Designing an antibody Fv against Anabaena CcbP

The target is CcbP, a calcium-binding protein from Anabaena: MSDMELDEVRENRIKNEIIVDAMDKEDRAMGWYYYLDECLNFPFNAKWTKKGRKGTTPKEKVVEVLGMATEEECLRDMVVEVVEVDGSDEDVFTAKLSELQVLETDEETMEALADWYYWLGRGYKF

The starting Fv, numbered sequentially along each chain, is: VH: QVQLQQPGTELVNPGASLKMSCKTSGYTFTLYKIHWVKQTPGQGLEWIGAIRGGSGSTSYSQKFKGKATLTTDTSSSTAYMQLSSLTSEDSAVYYCARLYGGAFAYWGQGTSVTVSS VL: QIVLTQSPSSLAVSVGEKVTLSCKSSQSLFSRYHKGNALAWYQQKSGRSPKLLLHWASTRYSGVPDRFTGSGSGTDFTLTISSVKAEDLAVYYCQQGLEEPYTFGGGTKLEIK

This is the structural model for those sequences.
């Protein structure tokens, strides 16, 4: 999926601010980690789509996103801690941001998520 | 406004250690690295190393490994550089700086270090 | 590490003259990740911190007058001051931001006749 249109505002934010300090894969991941940890206003609700087996309907659940996972868990992807909205608060688990579709939340959170989804949609890698 | 504040002058004895501060404001300290740069009249500007505010992860120029140690205090949004075993060759102006867009857009006013001979 | 060579080492010009400063890199400064050349120019006046003029080779930093322009790519870069003012008395440095250790050129001292 590299049909995401070029967005100069997001390109500039990414290169001049989000990954400005990055020299290698780990630095790029940490640039994104701290940006998202700061700019996402937790908690917020999202649809979590778990891919099923080939030929089956994907499962969708509403989850509450509680925060970023640990730095170590985010070295290769941006991972968050979530809980099912109708589930037990004790059932916290992790999900990739790529598995989430954010529901309505504040503009700062939406903008930061849009930056991450733009990065993924452009096919950029750490 | 992004500001990096450094003490202006340090006079120190040979063989001593010196820990200098870079107090930041106007941005979220954990999002960025603080870089350190040495300036001397004969050698110009030299990058020393950097420390990420959030993780405390460091990198150093090979020349400054064993000489400089970078630390942070996130509760005060302050980065520190300690110089060890000072000699007259360590006399210089030391800047802290932060990147924007691949370049050092924000500089402290510099700490002028004089090691008495 | 990447070596940056600036020329001339110094020059003196009159107010209103055009000035061209050169910075040559020992290797290409093009970043595939950022799709730009990681080259910056700084002005440093006596007793002051360096001040960013240009980054990405040709992008003026906020507040920098339009008489300062940057050009070049790969290994050869130029800072141009289209009409020098008295306040442009300074040393000018280039710097590569492509890889650690970040390195600076030796500087060009601009004097006003």
């Amino acid at each position: 999926m590299s049909d995401m249109e070029l967005d100069e505002v997001r390109e500039n934010r990414i290169k001049n601010e989000i990954i400005v300090d990055a020299m290698d894969k780990e630095d790029r991941a940490m640039g994104w980690y701290y940006y998202l940890d700061e700019c996402l206003n937790f908690p917020f609700n999202a649809k979590w789509t778990k891919k099923g087996r080939k030929g089956t309907t994907p499962k969708e659940k509403v989850v509450e996103v509680l925060g970023m996972a640990t730095e170590e868990e985010c070295l290769r992807d941006m991972v968050v801690e979530v809980v099912e909205v109708d589930g037990s608060d004790e059932d916290v688990f992790t999900a990739k941001l790529s598995e989430l579709q954010v529901l309505e939340t504040d503009e700062e959170t939406m903008e930061a998520l849009a930056d991450w989804y733009y990065w993924l949609g452009r096919g950029y890698k750490f | 406004q992004v500001q990096l504040q450094q003490p202006g002058t340090e006079l120190v004895n040979p063989g001593a250690s010196l820990k200098m501060s870079c107090k930041t404001s106007g941005y979220t300290f954990t999002l960025y690295k603080i870089h350190w740069v040495k300036q001397t009249p004969g050698q110009g500007l030299e990058w020393i190393g950097a420390i990420r505010g959030g993780s405390g992860s460091t990198s150093y120029s090979q020349k400054f490994k064993g000489k400089a140690t970078l630390t942070t205090d996130t509760s005060s949004s302050t980065a520190y550089m300690q110089l060890s075993s000072l000699t007259s060759e360590d006399s210089a102006v030391y800047y802290c700086a932060r990147l924007y867009g691949g370049a050092f857009a924000y500089w402290g006013q510099g700490t002028s270090v004089t090691v008495s001979s | 590490q990447i070596v940056l060579t600036q020329s001339p080492s110094s020059l003196a010009v009159s107010v209103g003259e055009k000035v061209t400063l050169s910075c040559k890199s020992s290797q290409s400064l093009f970043s595939r990740y950022h799709k730009g050349n990681a080259l910056a120019w700084y002005q440093q006046k006596s007793g002051r911190s360096p001040k960013l003029l240009l980054h990405w080779a040709s992008t003026r930093y906020s507040g920098v007058p339009d008489r300062f322009t940057g050009s070049g790519s790969g290994t050869d870069f130029t800072l141009t001051i289209s009409s020098v003012k008295a306040e442009d008395l300074a040393v000018y440095y280039c710097q590569q931001g492509l890889e650690e250790p970040y390195t600076f050129g030796g500087g060009t001292k601009l004097e006003i006749k």

All structures and binding effects described here are computed predictions, not experimental findings.

1. Problem: Does predicted binding go down after mutating light-chain tyrosine 102 to tryptophan? Solution: Yes, it goes down, and the starting design remains the running best. Either ring rests against target Met23, but heavy-chain Tyr100 loses its contact with target Glu17. The extra bulk may disturb the neighbouring loops without offering anything new.

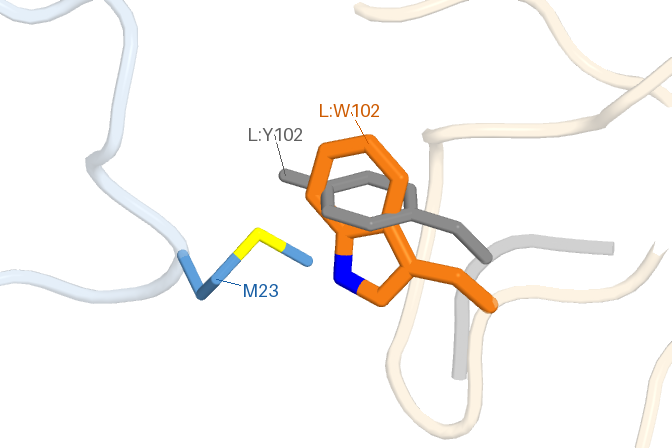
Light-chain tyrosine 102 (gray) to tryptophan (orange), with target Met23 (blue). These views use one predicted model apiece and draw its polar contacts as dashes; the discussion ignores those that don't recur across predictions.

2. Problem: What happens to binding on changing heavy-chain leucine 31 to arginine, light-chain tyrosine 33 to asparagine and light-chain glutamate 99 to glutamine? Solution: Predicted binding increases, and this mutant becomes the running best. Leucine packed against target Tyr34 and Glu38, whereas arginine lies along Tyr34 and Tyr35 and forms a salt bridge with Glu38. Light-chain Asn33 gives up tyrosine's packing against target Arg28 and its hydrogen bond to the Lys125 backbone. Light-chain residue 99 only grazes target Met23 either way. The new charge pair plausibly helps, though this mutant cannot separate the three mutations.

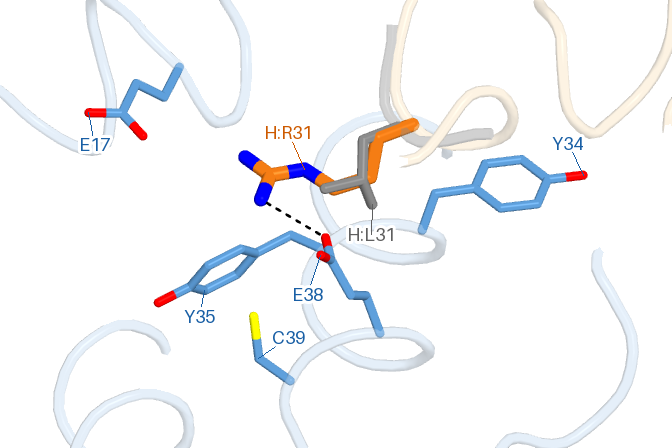
Heavy-chain leucine 31 to arginine, with target Glu17, Tyr34, Tyr35 and Glu38.

3. Problem: Does light-chain leucine 98 to valine leave binding intact? Solution: Yes, and it improves predicted binding, so valine is carried forward. Neither side chain does more than brush target Met23, but light-chain Asn33 gains hydrogen bonds to target Arg28 and the Ala22 backbone. The benefit may therefore be indirect, arising from how the loops settle.

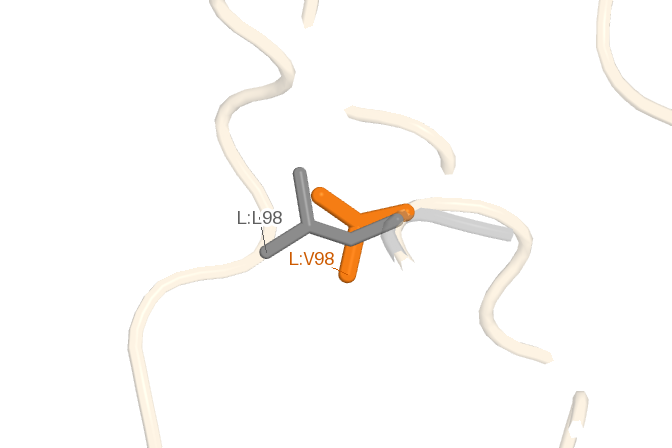
Light-chain leucine 98 to valine, with no target residue close enough to draw.

4. Problem: What does heavy-chain glycine 102 to tyrosine do to affinity? Solution: It raises the modelled affinity and joins the running best. Glycine scarcely reached target Val20. Tyrosine covers the target loop from Val20 to Met23, makes a backbone-to-backbone hydrogen bond with Val20 and also bonds to the Ala22 backbone. Nearby, heavy-chain Arg31 and Arg52 gain hydrogen bonds to the backbones of target Glu17 and Asp27, respectively. Filling this space apparently outweighs the losses, which include the backbone bond from heavy-chain Lys33 to target Asp21.

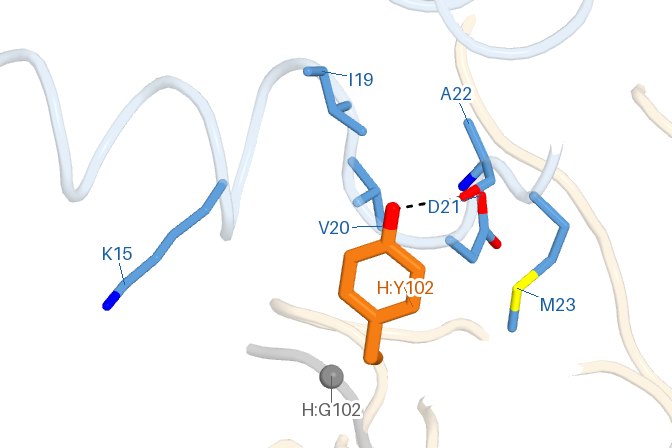
Heavy-chain glycine 102 to tyrosine, with target Val20, Asp21, Ala22 and Met23.

5. Problem: Does predicted binding fall after changing heavy-chain arginine 31 to lysine, tyrosine 32 to isoleucine and serine 55 to arginine? Solution: Yes, sharply, so the running best stands. Heavy-chain Lys31 keeps the salt bridge to target Glu38 but loses Tyr34, Tyr35 and the Glu17 backbone, while heavy-chain Ile32 lets go of target Val20. Heavy-chain Arg55 trades a backbone hydrogen bond to target Tyr34 for a salt bridge with Glu26 and packing against Met30 and Glu71. These gains seem not to compensate, though no single mutation can be blamed.

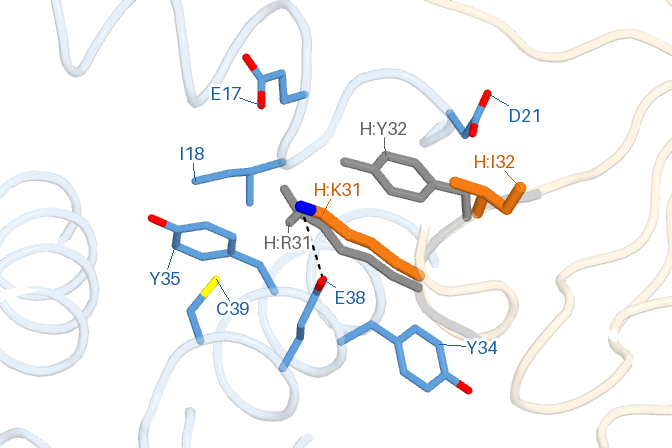
Heavy-chain arginine 31 to lysine and tyrosine 32 to isoleucine, with target Glu17, Asp21, Tyr34, Tyr35 and Glu38.

6. Problem: Suppose we change heavy-chain tyrosine 102 to methionine. What happens to binding? Solution: Computed binding decreases, and tyrosine stays. Methionine touches only target Val20, losing the rest of the loop and both hydrogen bonds. A flexible, nonpolar chain seems a poor substitute for a broad ring bearing a hydroxyl.

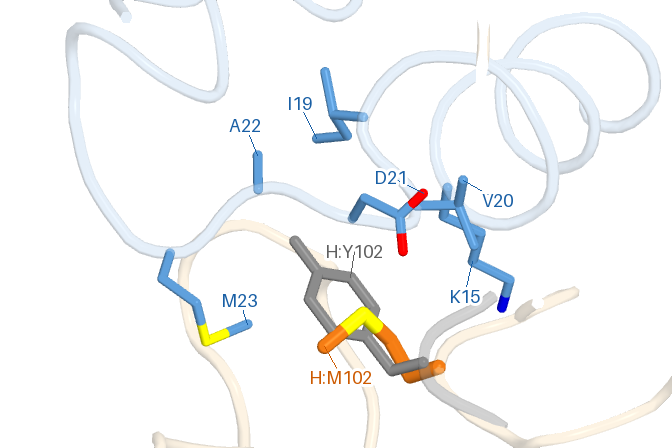
Heavy-chain tyrosine 102 to methionine, with target Val20, Asp21, Ala22 and Met23.

7. Problem: Does heavy-chain lysine 33 to arginine leave binding intact? Solution: No, it severely impairs predicted binding and is dropped. Lysine lies against target Asp21 while pairing with Asp27. Arginine pairs with Asp21 instead and touches Met23, and heavy-chain Arg52 loses its bond to the target Asp27 backbone. The charge is unchanged, so its placement is probably what matters.

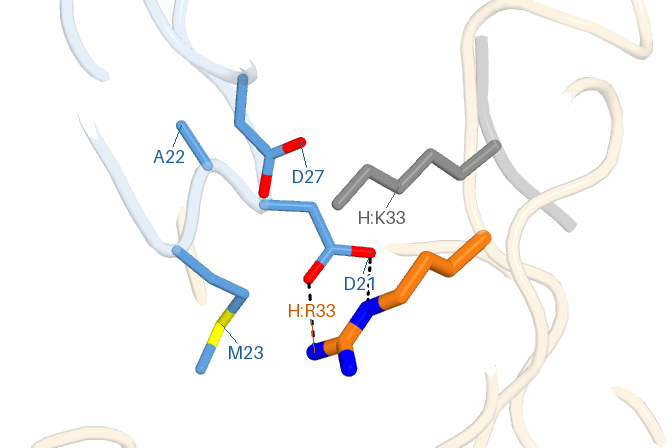
Heavy-chain lysine 33 to arginine, with target Asp21, Met23 and Asp27.

8. Problem: What does heavy-chain threonine 30 to methionine do to affinity? Solution: Nothing meaningful; predicted affinity holds steady, and the running best keeps threonine. Both residues only skim target Tyr34, which suggests that this side chain contributes little.

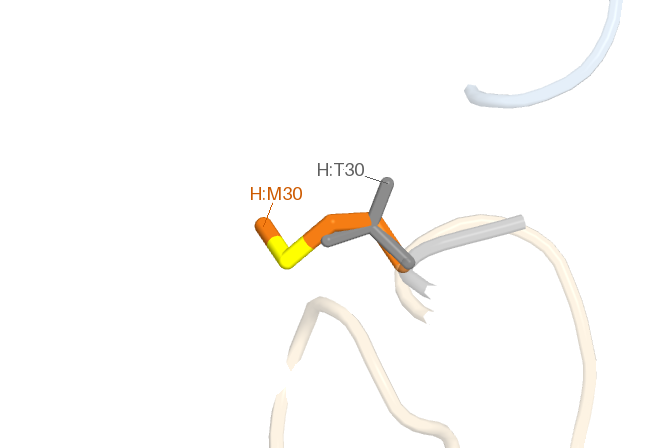
Heavy-chain threonine 30 to methionine, with no target residue near enough to show.

9. Problem: Does predicted binding go down after mutating light-chain tyrosine 102 to asparagine? Solution: No, it stays about level, and the running best is unchanged. Asparagine largely gives up the ring's contact with target Met23, so that contact appears dispensable. Taken with the earlier tryptophan mutant, this suggests that the position tolerates shrinking better than growing.

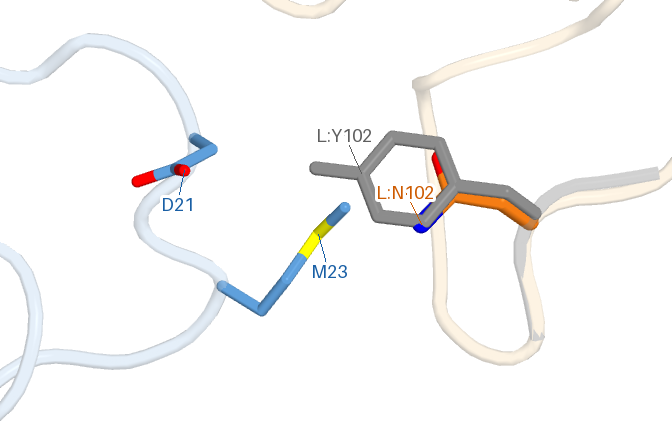
Light-chain tyrosine 102 to asparagine, with target Asp21 and Met23.

10. Problem: What happens to binding if we change light-chain glutamate 100 to arginine? Solution: Modelled binding decreases steeply, so glutamate stays. Both residues sit against target Met23, but heavy-chain Tyr102 loses its packing and backbone bond with target Val20, and heavy-chain Arg52 its bond to the target Asp27 backbone. Reversing the charge may unsettle neighbouring loops, even though the target site is acidic.

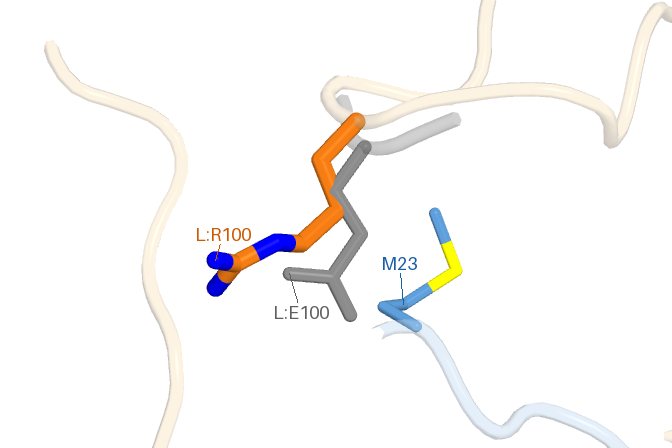
Light-chain glutamate 100 to arginine, with target Met23.

11. Problem: Does heavy-chain arginine 31 to threonine leave binding intact? Solution: No, it greatly weakens predicted binding, and arginine is retained. Threonine hardly reaches target Tyr34 and Glu38, forfeiting the salt bridge, the packing against both target tyrosines and the Glu17 backbone bond. This single mutation isolates arginine's contribution, which likely combines length, charge and hydrogen bonding.

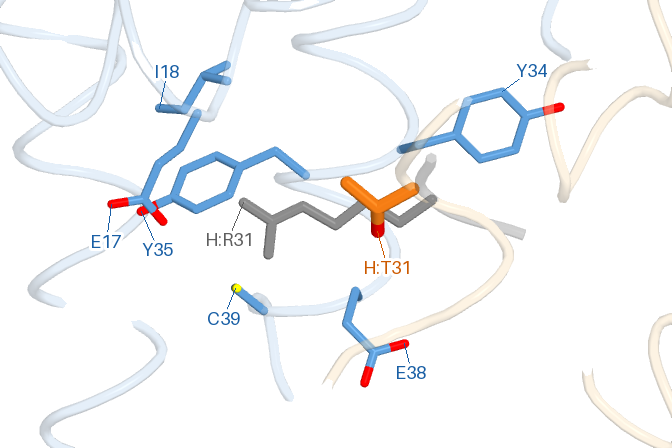
Heavy-chain arginine 31 to threonine, with target Glu17, Tyr34, Tyr35 and Glu38.

12. Problem: What do heavy-chain glycine 54 to leucine, light-chain histidine 34 to aspartate and light-chain tryptophan 56 to lysine do to affinity? Solution: They lower expected affinity drastically and are discarded. The mutant cannot be placed reliably on the target, so its contacts are unknown. Previously, the histidine lay against target Lys15 and Ile19, and the tryptophan touched Lys15 and hydrogen-bonded to Asn16. Losing both rings is one possible cause, but replacing the flexible glycine could also matter.

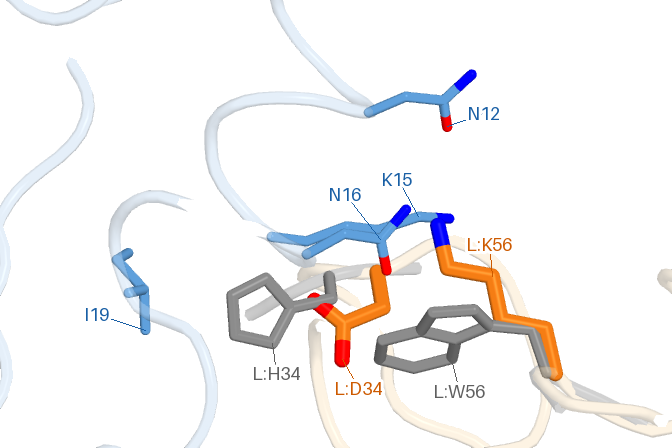
Light-chain histidine 34 to aspartate and tryptophan 56 to lysine, overlaid on the earlier design's pose, with target Lys15, Asn16 and Ile19.

13. Problem: Does predicted binding drop after changing heavy-chain arginine 31 to lysine, heavy-chain arginine 52 to aspartate and light-chain tryptophan 56 to methionine? Solution: Yes, by a wide margin, and the running best stands. No dependable bound structure emerges. Heavy-chain Arg52 had paired with target Asp27 and rested against Met30 and Tyr34, so aspartate there might repel its former partner. The other two mutations also replace interface residues, leaving the cause unresolved.

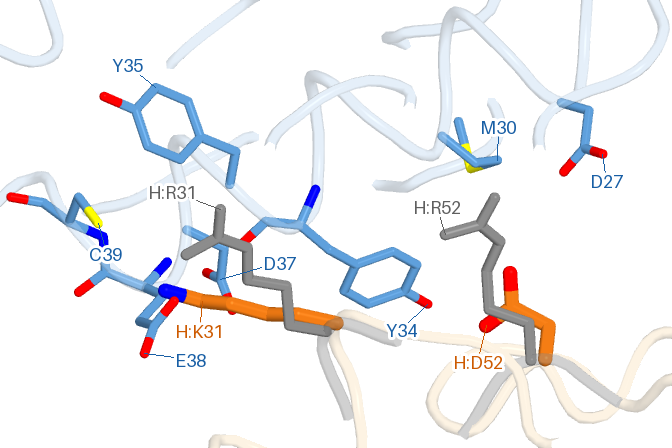
Heavy-chain arginine 31 to lysine and arginine 52 to aspartate, overlaid on the earlier design's pose, with target Asp27, Met30, Tyr34 and Glu38.

14. Problem: Suppose we combine heavy-chain tyrosine 32 to arginine, heavy-chain leucine 99 to glutamate and light-chain glycine 97 to tyrosine. What happens to binding? Solution: Predicted binding decreases greatly, and none is kept. The mutant's placement is too uncertain to read contacts from. In the running best, heavy-chain Tyr32 meets target Val20 and heavy-chain Leu99 meets target Asp21. The mutations could thus put a charge beside a nonpolar residue and an acid beside an acid, while the new light-chain ring might crowd its surroundings.

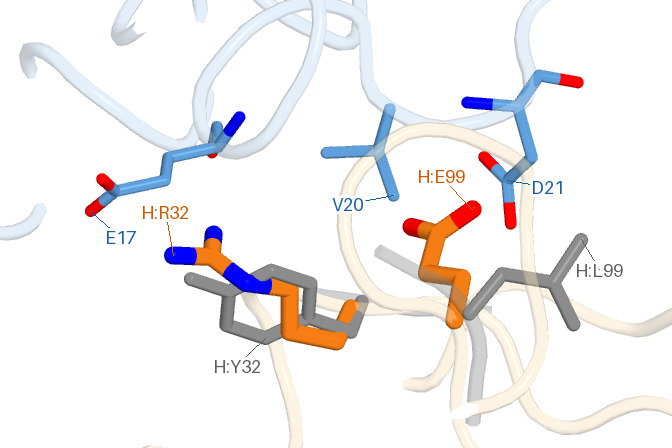
Heavy-chain tyrosine 32 to arginine and leucine 99 to glutamate, overlaid on the earlier design's pose, with target Glu17, Val20 and Asp21.

15. Problem: Does heavy-chain tyrosine 32 to tryptophan leave binding intact? Solution: No, it badly impairs computed binding, so tyrosine remains. Tryptophan keeps target Val20 and adds Glu17, and heavy-chain Arg52 gains a salt bridge with target Asp21. However, heavy-chain Tyr102 and Arg52 lose their hydrogen bonds to the target Val20 and Asp27 backbones, and heavy-chain His35 no longer packs against target Asp21. The larger ring may shift an already close fit.

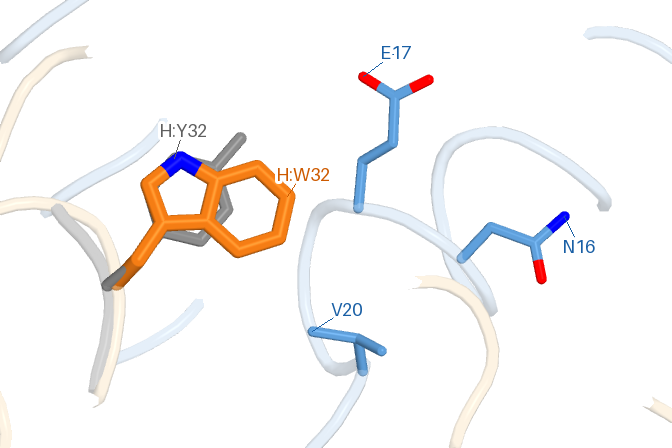
Heavy-chain tyrosine 32 to tryptophan, with target Asn16, Glu17 and Val20.

The best design overall is mutant 4, predicted to bind far better than the start: VH: QVQLQQPGTELVNPGASLKMSCKTSGYTFTRYKIHWVKQTPGQGLEWIGAIRGGSGSTSYSQKFKGKATLTTDTSSSTAYMQLSSLTSEDSAVYYCARLYGYAFAYWGQGTSVTVSS VL: QIVLTQSPSSLAVSVGEKVTLSCKSSQSLFSRNHKGNALAWYQQKSGRSPKLLLHWASTRYSGVPDRFTGSGSGTDFTLTISSVKAEDLAVYYCQQGVQEPYTFGGGTKLEIK

It carries heavy-chain leucine 31 to arginine and glycine 102 to tyrosine, together with light-chain tyrosine 33 to asparagine, leucine 98 to valine and glutamate 99 to glutamine.

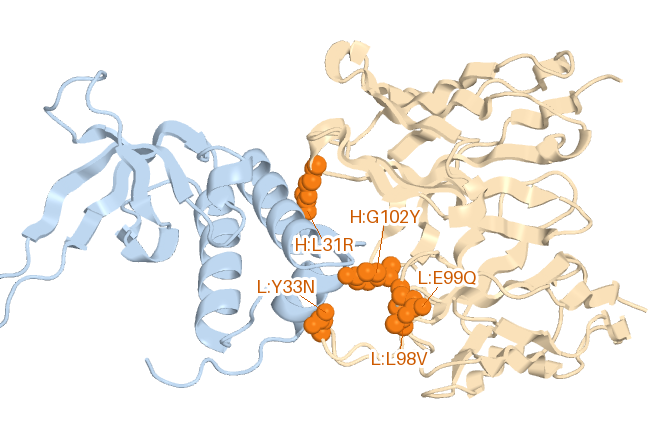
The final complex, with the target pale blue, the binder pale orange and the side chains that differ from the start as orange spheres.

Against this target, the predictions favor precisely placed positive charges on the heavy chain: Arg31 facing target Glu38 and its neighbouring tyrosines, and Lys33 and Arg52 facing target Asp27. They also favor tyrosine at heavy-chain 102 to cover the target loop from Val20 to Met23, supported by heavy-chain Tyr32, His35 and Leu99. On the light chain, Val98 and Glu100 are preferred, apparently for indirect reasons. The rings of light-chain His34 and Trp56 look worth keeping beside target Lys15, although they are tested only in combination with other mutations.

Heavy-chain 30 tolerates methionine and light-chain 102 tolerates asparagine, without predicted gain. The predictions disfavor shortening heavy-chain Arg31, exchanging heavy-chain Lys33 for arginine, reversing the charge of light-chain Glu100, and enlarging heavy-chain Tyr32 or light-chain Tyr102 to tryptophan. Added charge or bulk appears to help only where it fits the surrounding packing and hydrogen bonds.